# Tuning a nanobody against Toxoplasma gondii catalase

The target was a segment of catalase, the enzyme that breaks down hydrogen peroxide, from Toxoplasma gondii. The binding site combined a largely hydrophobic surface formed by helices with a loop near the segment's N-terminus.

Target sequence: MYNQNSIDWFPPHFFRQDFEQPGNFYRTVLSEPEREALIGNIAEHLRQARRDIQERQVKIFYKCDPEYGERVARAIGLPTAACYPAKM

Starting nanobody (VHH) sequence: EVQLVESGGGLVQAGGFLRLSCELRGSSVLLNIMAWFRQAPGKEREFVAGMFFYPTYAEFVKGRFTISRDNAKSTVYLQMSSLKPEDTAIYFCARSSSPFFGYLSESDFYWGRGTQVTVSS

Here is the predicted structure of the unmutated complex.
Amino acid sequence: MYNQNSIDWFPPHFFRQDFEQPGNFYRTVLSEPEREALIGNIAEHLRQARRDIQERQVKIFYKCDPEYGERVARAIGLPTAACYPAKM
Amino acid sequence: EVQLVESGGGLVQAGGFLRLSCELRGSSVLLNIMAWFRQAPGKEREFVAGMFFYPTYAEFVKGRFTISRDNAKSTVYLQMSSLKPEDTAIYFCARSSSPFFGYLSESDFYWGRGTQVTVSS
Repeated sequence: MYNQNSIDWFPPHFFRQDFEQPGNFYRTVLSEPEREALIGNIAEHLRQARRDIQERQVKIFYKCDPEYGERVARAIGLPTAACYPAKM
Repeated sequence: EVQLVESGGGLVQAGGFLRLSCELRGSSVLLNIMAWFRQAPGKEREFVAGMFFYPTYAEFVKGRFTISRDNAKSTVYLQMSSLKPEDTAIYFCARSSSPFFGYLSESDFYWGRGTQVTVSS
């Protein structure tokens, strides 16, 4: 659950409740060069975050699309197993 | 270098409409979270609308404003209709390439200079 006391400029329920649209954006709206650039942007910022945040985020990206999550994990130096839930 | 160029503000009567534009130079609007914020005199800056995977809106918008983008022109628009005097504010375009879903703060955005919108009664 998102922290309701955080300074969040976007309504948090939209991001927590819809993985399909971000997945479709990645797969069908972006070209491959744009996907590569997006992964690079994410990695640049996420690499600096705490490990627990990194692990939580790669699981979210993986829920949007398996390739998306795995590419993010590789780009920040996490094993791709970090994307997978223990029991799915 | 990434730059934001806002335009389209002005004076309009209540019930009227305006379209704000924000050109993003040096990056793609598809690769950034693009957003509009506004600040009325004496108030804190507040979120109006955002666009990355899909459009999102502050509750006070209530369908009156529509955010859209034109990838070829590297531009994001805020189409405002049914304008009210309480919509009077400086409207800022903002962008972020932050990787964190649901964890954005004011410090994660780069801000434009703003464009004044004034709605007369």

All structures and binding effects described here were computed, and none was measured. Residues are numbered sequentially along each chain, not by an antibody scheme.

In the starting design, the initial lead, CDR1 residues L30 and L31 lay against the target between F25 and L38, while CDR2 covered target Q21, P22 and F25. CDR3 residues P99, F100 and F101 reached helical positions from I42 to F61 of the target. Later CDR3 residues and the framework met its N-terminal loop.

## 1. Y57→V + L104→V

With Y57→V + L104→V, predicted binding was about the same, and neither substitution was kept. Binder position 57 had no stable contact in either form, and V104 still rested on target F10, so the smaller hydrophobe apparently sufficed. The pose shifted, and binder L31 lost target A37.

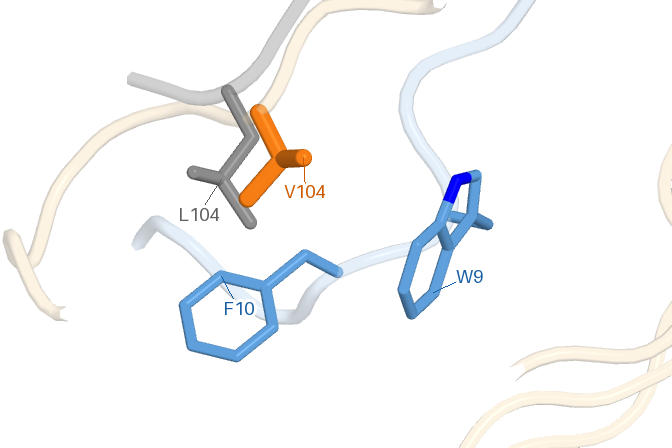
L104→V beside target W9 and F10, with the old side chain gray, the new one orange and target residues blue. Only one of the repeated predictions is pictured each time, with dashes for its possible hydrogen bonds; the text follows the consensus of the predictions, so the two can differ.

## 2. S28→D + L104→R

S28→D + L104→R gave a poorer predicted binder than the current lead. Binder S28 had grazed target E34, and L104 had rested on target F10. Aspartate might repel the glutamate, and arginine might suit the aromatic patch poorly, but the mutant could not be placed reliably and neither substitution was isolated.

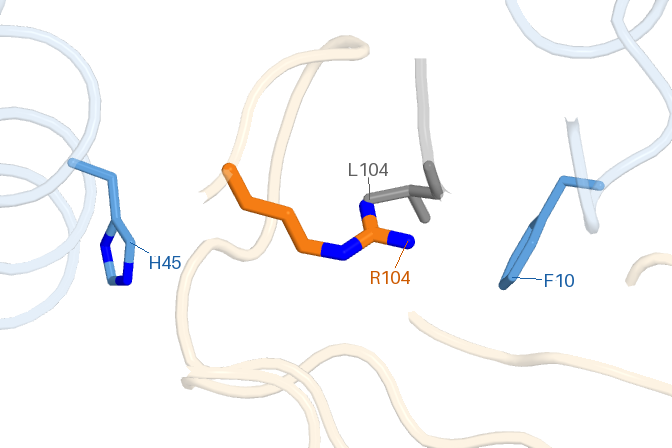
L104→R laid onto the earlier design's pose, with target F10 and H45.

## 3. Y54→N + S98→R

The mutant Y54→N + S98→R was expected to be a stronger binder and became the current lead. Binder Y54 had pressed against target Q21, whereas N54 only brushed target W9, F14 and Q21. Neither serine nor arginine at 98 made a persistent contact. The contacts did not explain the gain or show which substitution supplied it.

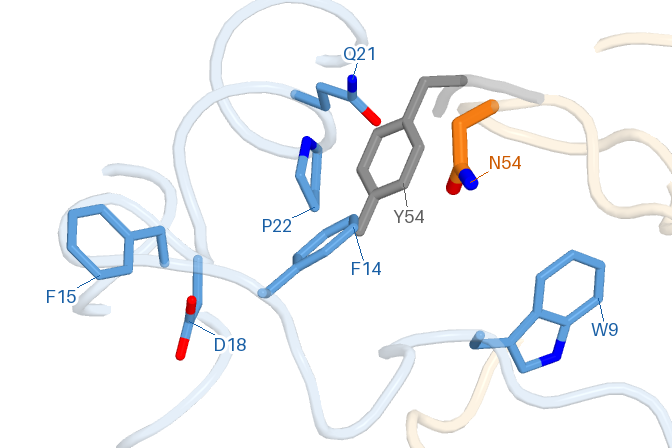
Y54→N among target W9, F14, Q21 and their neighbours.

## 4. F101→E

F101→E produced a poorer predicted binder. The binder's ring had nestled among target F10, P22, I60, F61 and C64, with its backbone hydrogen-bonded to target Q57. Glutamate merely skimmed target F15 and Q57, and the pose moved, rearranging contacts with the target's loop. A carboxylate is costly to strip of water and probably could not settle in this nonpolar pocket.

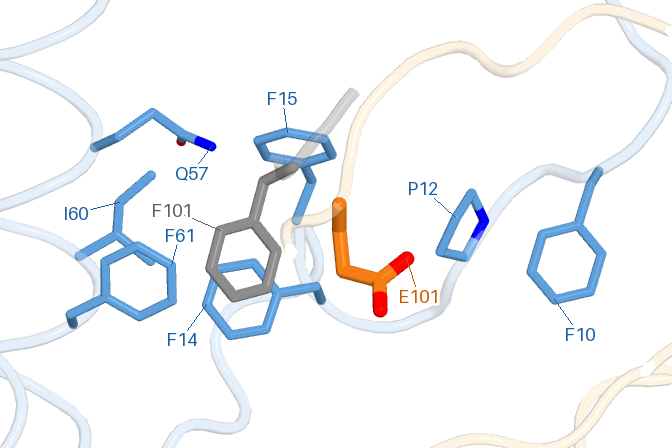
F101→E with target residues including F10, F15, Q57, I60 and F61.

## 5. F53→R

After F53→R, the nanobody was expected to be a much weaker binder. This CDR2 phenylalanine had lain against target W9, Q21, P22 and F25, and no dependable pose emerged for the mutant. Aromatic rings and proline make good partners for a phenyl ring, which a flexible, charged side chain presumably could not replace.

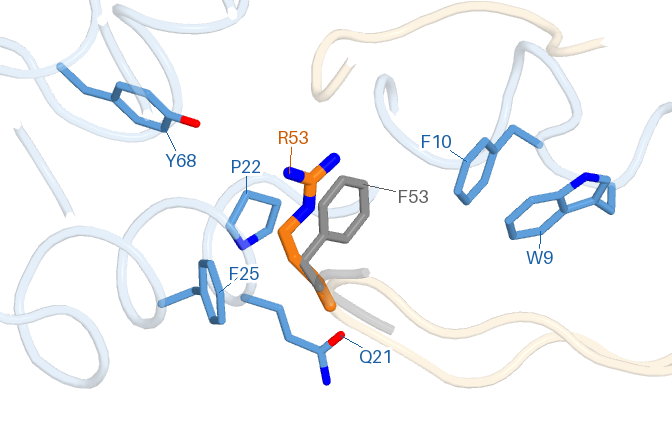
F53→R near target W9, Q21, P22 and F25.

## 6. Y103→F

Y103→F left predicted binding essentially unchanged and was not carried forward. Both rings sat against target Y2 and D8, but only tyrosine hydrogen-bonded to D8. That bond seemed to add little, as often happens when water can satisfy the same groups.

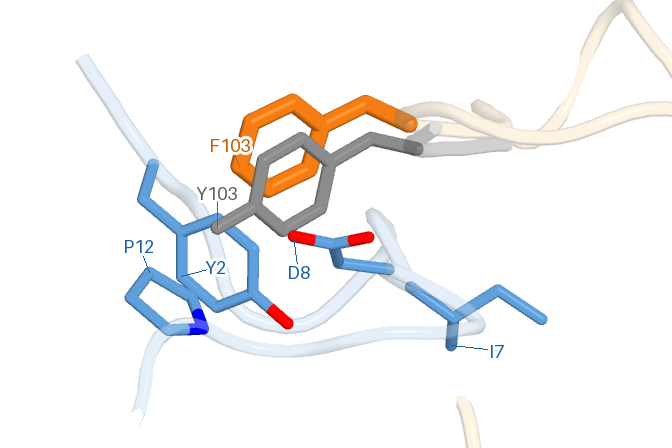
Y103→F beside target Y2, I7, D8 and P12.

## 7. F100→S

The F100→S mutant was expected to be a weaker binder than the current lead. Binder F100 had covered target I42, H45 and L46 along a helix. Serine is too small and polar to fill that space, a likely cause of the loss, although the mutant's placement was uncertain.

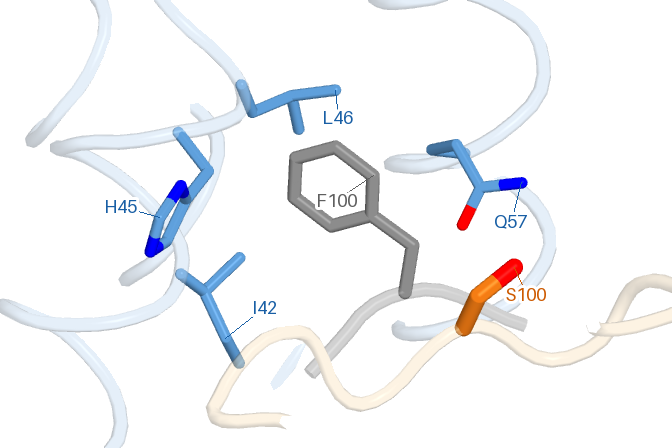
F100→S with target I42, H45, L46 and Q57.

## 8. T56→L

T56→L gave a comparable predicted binder, so the current lead stood. Threonine at this CDR2 position had no lasting contact, whereas leucine reached target W9. Meanwhile, binder Y103 lost target Y2. The added hydrophobic contact thus brought no net benefit.

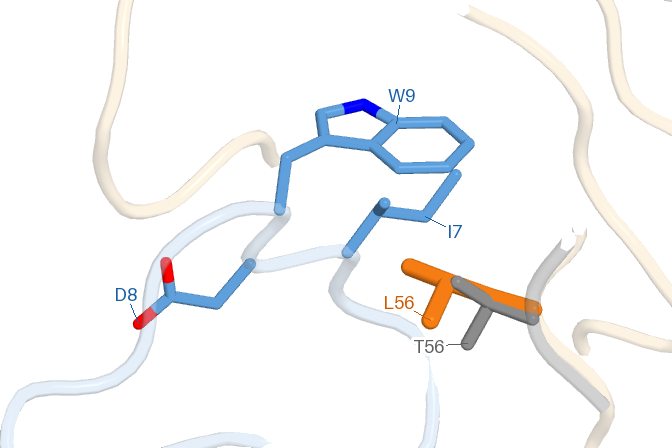
T56→L next to target I7, D8 and W9.

## 9. N54→T + F100→N

Combining N54→T + F100→N made a poorer predicted binder. Binder T54 settled against target Q21, but N100 only grazed target H45 and Q57, where phenylalanine had covered I42, H45 and L46. Binder Y103 also parted from target Y2. Losing the ring was the likelier cause, given F100→S, though an effect of threonine could not be excluded.

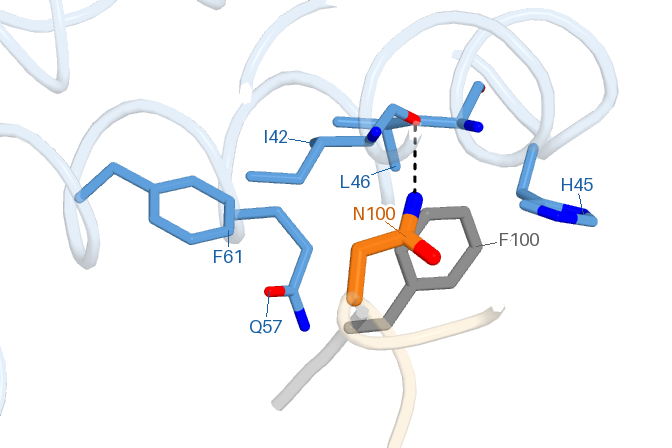
F100→N facing target I42, H45, L46, Q57 and F61.

## 10. P99→L

P99→L yielded a better predicted binder, which became the current lead. Proline had sat against target N41 and I42, while leucine made only light contact with target L38, N41, I42 and F61. Binder S97 gained a backbone hydrogen bond to target H45, and binder Y103 lost target Y2. Removing proline's backbone constraint may have let CDR3 settle more favorably.

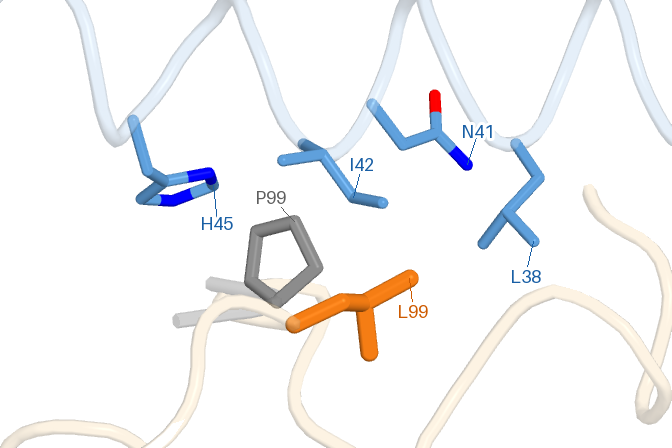
P99→L alongside target L38, N41, I42 and H45.

## 11. F100→L + F109→P

With F100→L + F109→P, the design was expected to be a far weaker binder, and its pose could not be established. In the current lead, F100 had contacted target H45, L46, Q57 and F61, while F109 had no consistent partner. Leucine may have fitted the ring's site poorly, and proline may have distorted the end of CDR3, but this mutant could not separate the two.

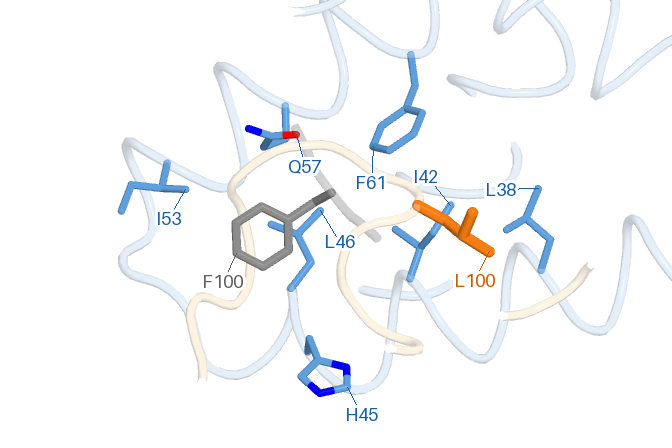
F100→L laid onto the earlier design's pose, near target H45, L46, Q57 and F61.

## 12. F100→Y

The F100→Y mutant was expected to be a stronger binder and took over as the current lead. Tyrosine retained the contacts with target H45, L46, Q57 and F61. Its hydroxyl might suit the partly polar surroundings, but no new hydrogen bond appeared, so the contacts left the gain unexplained.

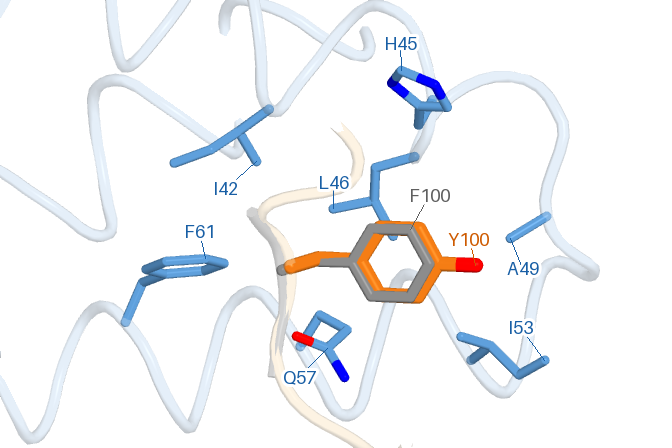
F100→Y among target H45, L46, A49, I53, Q57 and F61.

## 13. F101→S

F101→S resulted in a much poorer predicted binder. Serine kept the backbone hydrogen bond to target Q57, bonded to it through the side chain as well, and touched target F15, but gave up the ring's pocket. Elsewhere, binder L31 gained a backbone hydrogen bond to target N41, binder F52 reached target L38, and binder N54 lost its packing against target Q21. The new interactions apparently could not repay the lost hydrophobic burial.

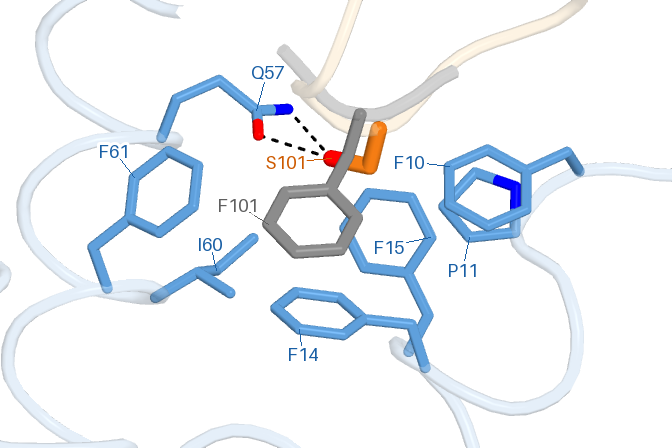
F101→S with target F10, F15, Q57, I60 and F61.

## 14. E106→L

E106→L made no appreciable difference to predicted binding and was set aside. Both side chains only brushed target N5, suggesting that charge mattered little at this edge of the interface.

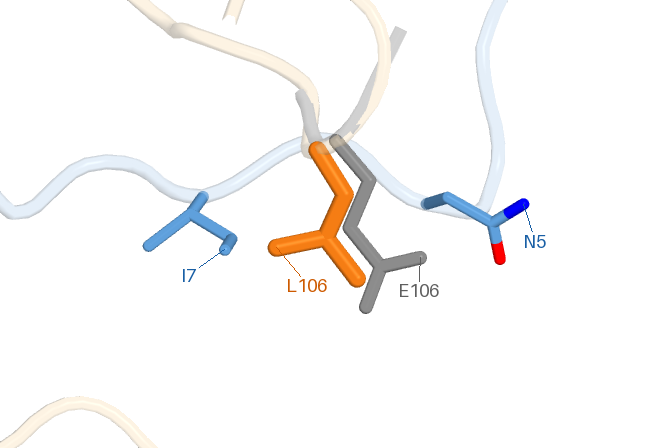
E106→L near target N5 and I7.

## 15. I33→R + G50→S

The I33→R + G50→S mutant was expected to bind about as well as the current lead, which was retained. Like isoleucine, binder R33 lay against target W9, whose flat ring can suit either side chain. Binder S50 grazed W9 where glycine had no stable contact, and binder F52 picked up target L38, without net gain.

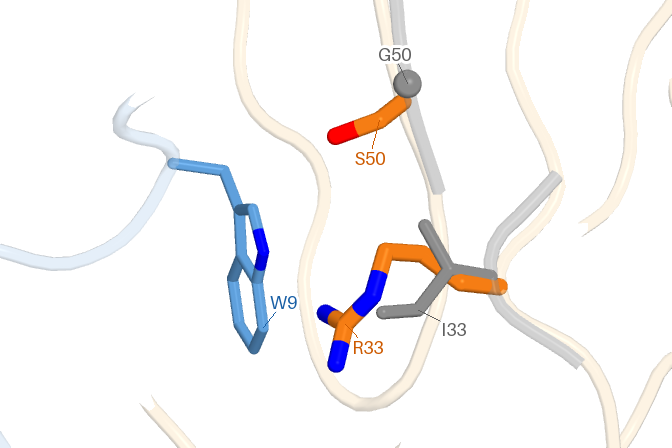
I33→R + G50→S around target W9.

## 16. L30→R + L31→F

L30→R + L31→F made a far poorer predicted binder. Binder residue 30 left the target's F25 and L30 to form a salt bridge with target E34, while binder residue 31 moved from target L38 to E34 and A37. The salt bridge seemingly did not make up for CDR1's lost hydrophobic contacts, though neither substitution could be blamed alone.

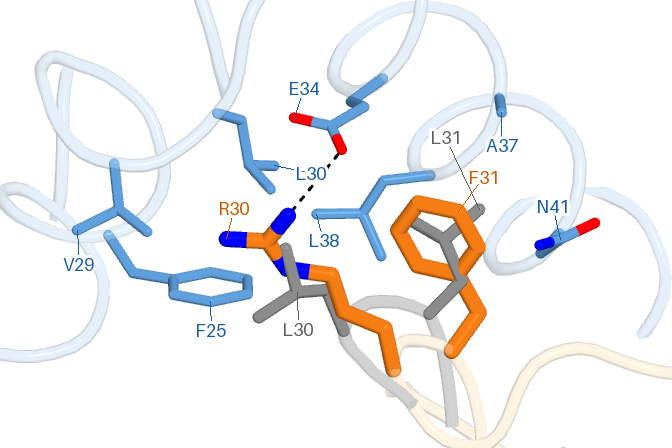
L30→R + L31→F against target F25, L30, E34, A37 and L38.

## 17. Y100→N

After Y100→N, the nanobody was expected to be a much weaker binder. Asparagine held on to target Q57 but lost H45, L46 and F61, and binder N54 no longer rested against target Q21. This single substitution supported the inference that a small polar side chain could not span the site.

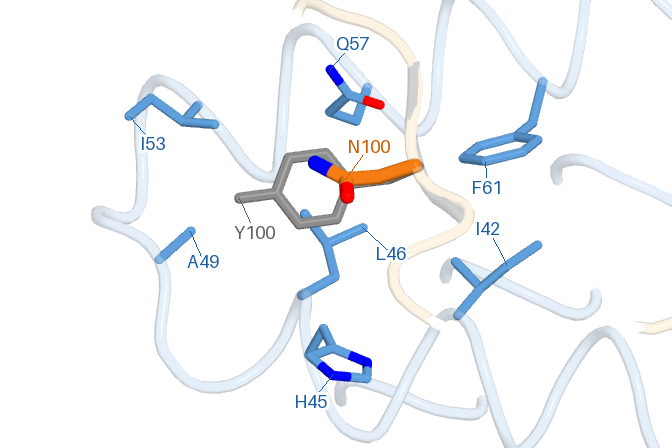
Y100→N beside target H45, L46, Q57 and F61.

## 18. L31→F + Y103→R

Together, L31→F + Y103→R gave a much poorer predicted binder. Binder F31 kept target L38 and added E34 and A37. Binder R103 kept target S6 but lost both packing and hydrogen bonding with target D8, despite their opposite charges. Binder S97 gained a hydrogen bond to target H45, and binder L99 reached target I42. Either extra bulk at 31 or the missing ring at 103 could have been responsible.

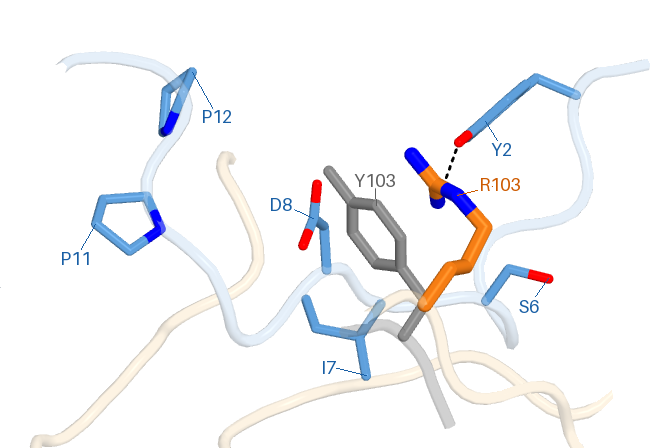
Y103→R with target Y2, S6, D8 and neighbouring residues.

## 19. Y100→L

The Y100→L mutant was expected to be a far weaker binder than the current lead. Leucine still met target L46, Q57 and F61 but lost H45. Hydrophobicity alone therefore seemed insufficient, and the size and flat face of an aromatic ring probably mattered.

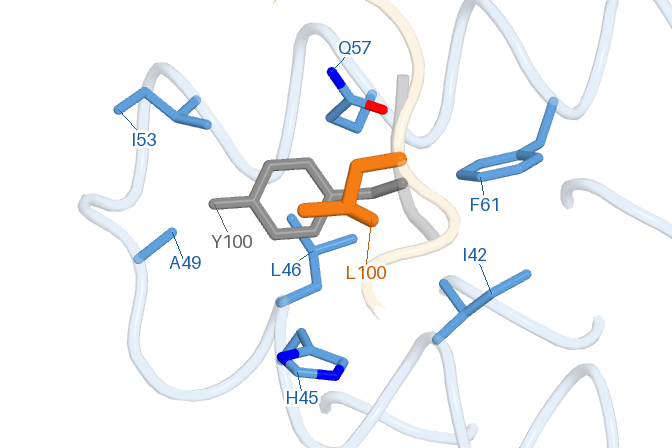
Y100→L amid target H45, L46, Q57 and F61.

## The final design and what the target favored

The best design was mutant 12, carrying Y54→N + S98→R + P99→L + F100→Y. It was a far better predicted binder than the start, and its interface was modelled with moderate confidence.

Final sequence: EVQLVESGGGLVQAGGFLRLSCELRGSSVLLNIMAWFRQAPGKEREFVAGMFFNPTYAEFVKGRFTISRDNAKSTVYLQMSSLKPEDTAIYFCARSSRLYFGYLSESDFYWGRGTQVTVSS

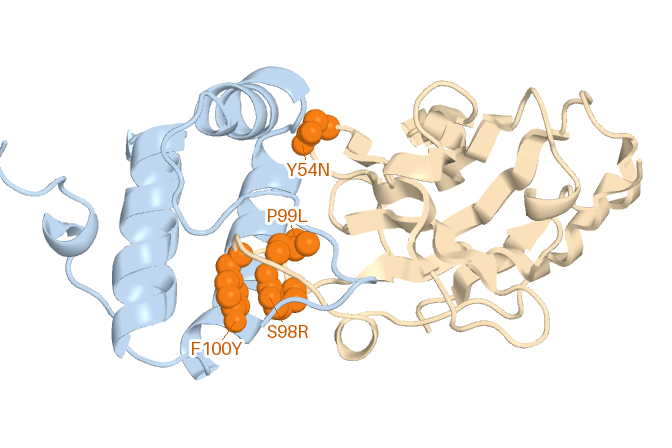
The final complex, with the target pale blue, the binder pale orange and side chains that differ from the start as orange spheres.

Above all, the predictions favored aromatic side chains at binder positions 53, 100 and 101. F53 covered target Q21, P22 and F25, and F101 filled the pocket of target F10, P22, I60, F61 and C64. Position 100 spanned target H45, L46, Q57 and F61, where tyrosine outdid phenylalanine.

Around this core, the predictions preferred leucine to proline at 99 and favored N54 and R98 as a pair. In the final model, N54 hydrogen-bonded to target Q21 and R98 lay against target H45. They also supported keeping binder L30 and L31, an aromatic ring at 103 and an aliphatic residue at 104, although the losses at these positions all came from paired substitutions. The changes tried at binder positions 33, 50, 56, 57 and 106 were tolerated without benefit.

The changes to avoid, by these predictions, were arginine at 53, a charged or small polar residue at 101, and a small polar or aliphatic residue at 100. Mutants that gained a hydrogen bond or salt bridge while giving up established hydrophobic packing were expected to be much weaker binders.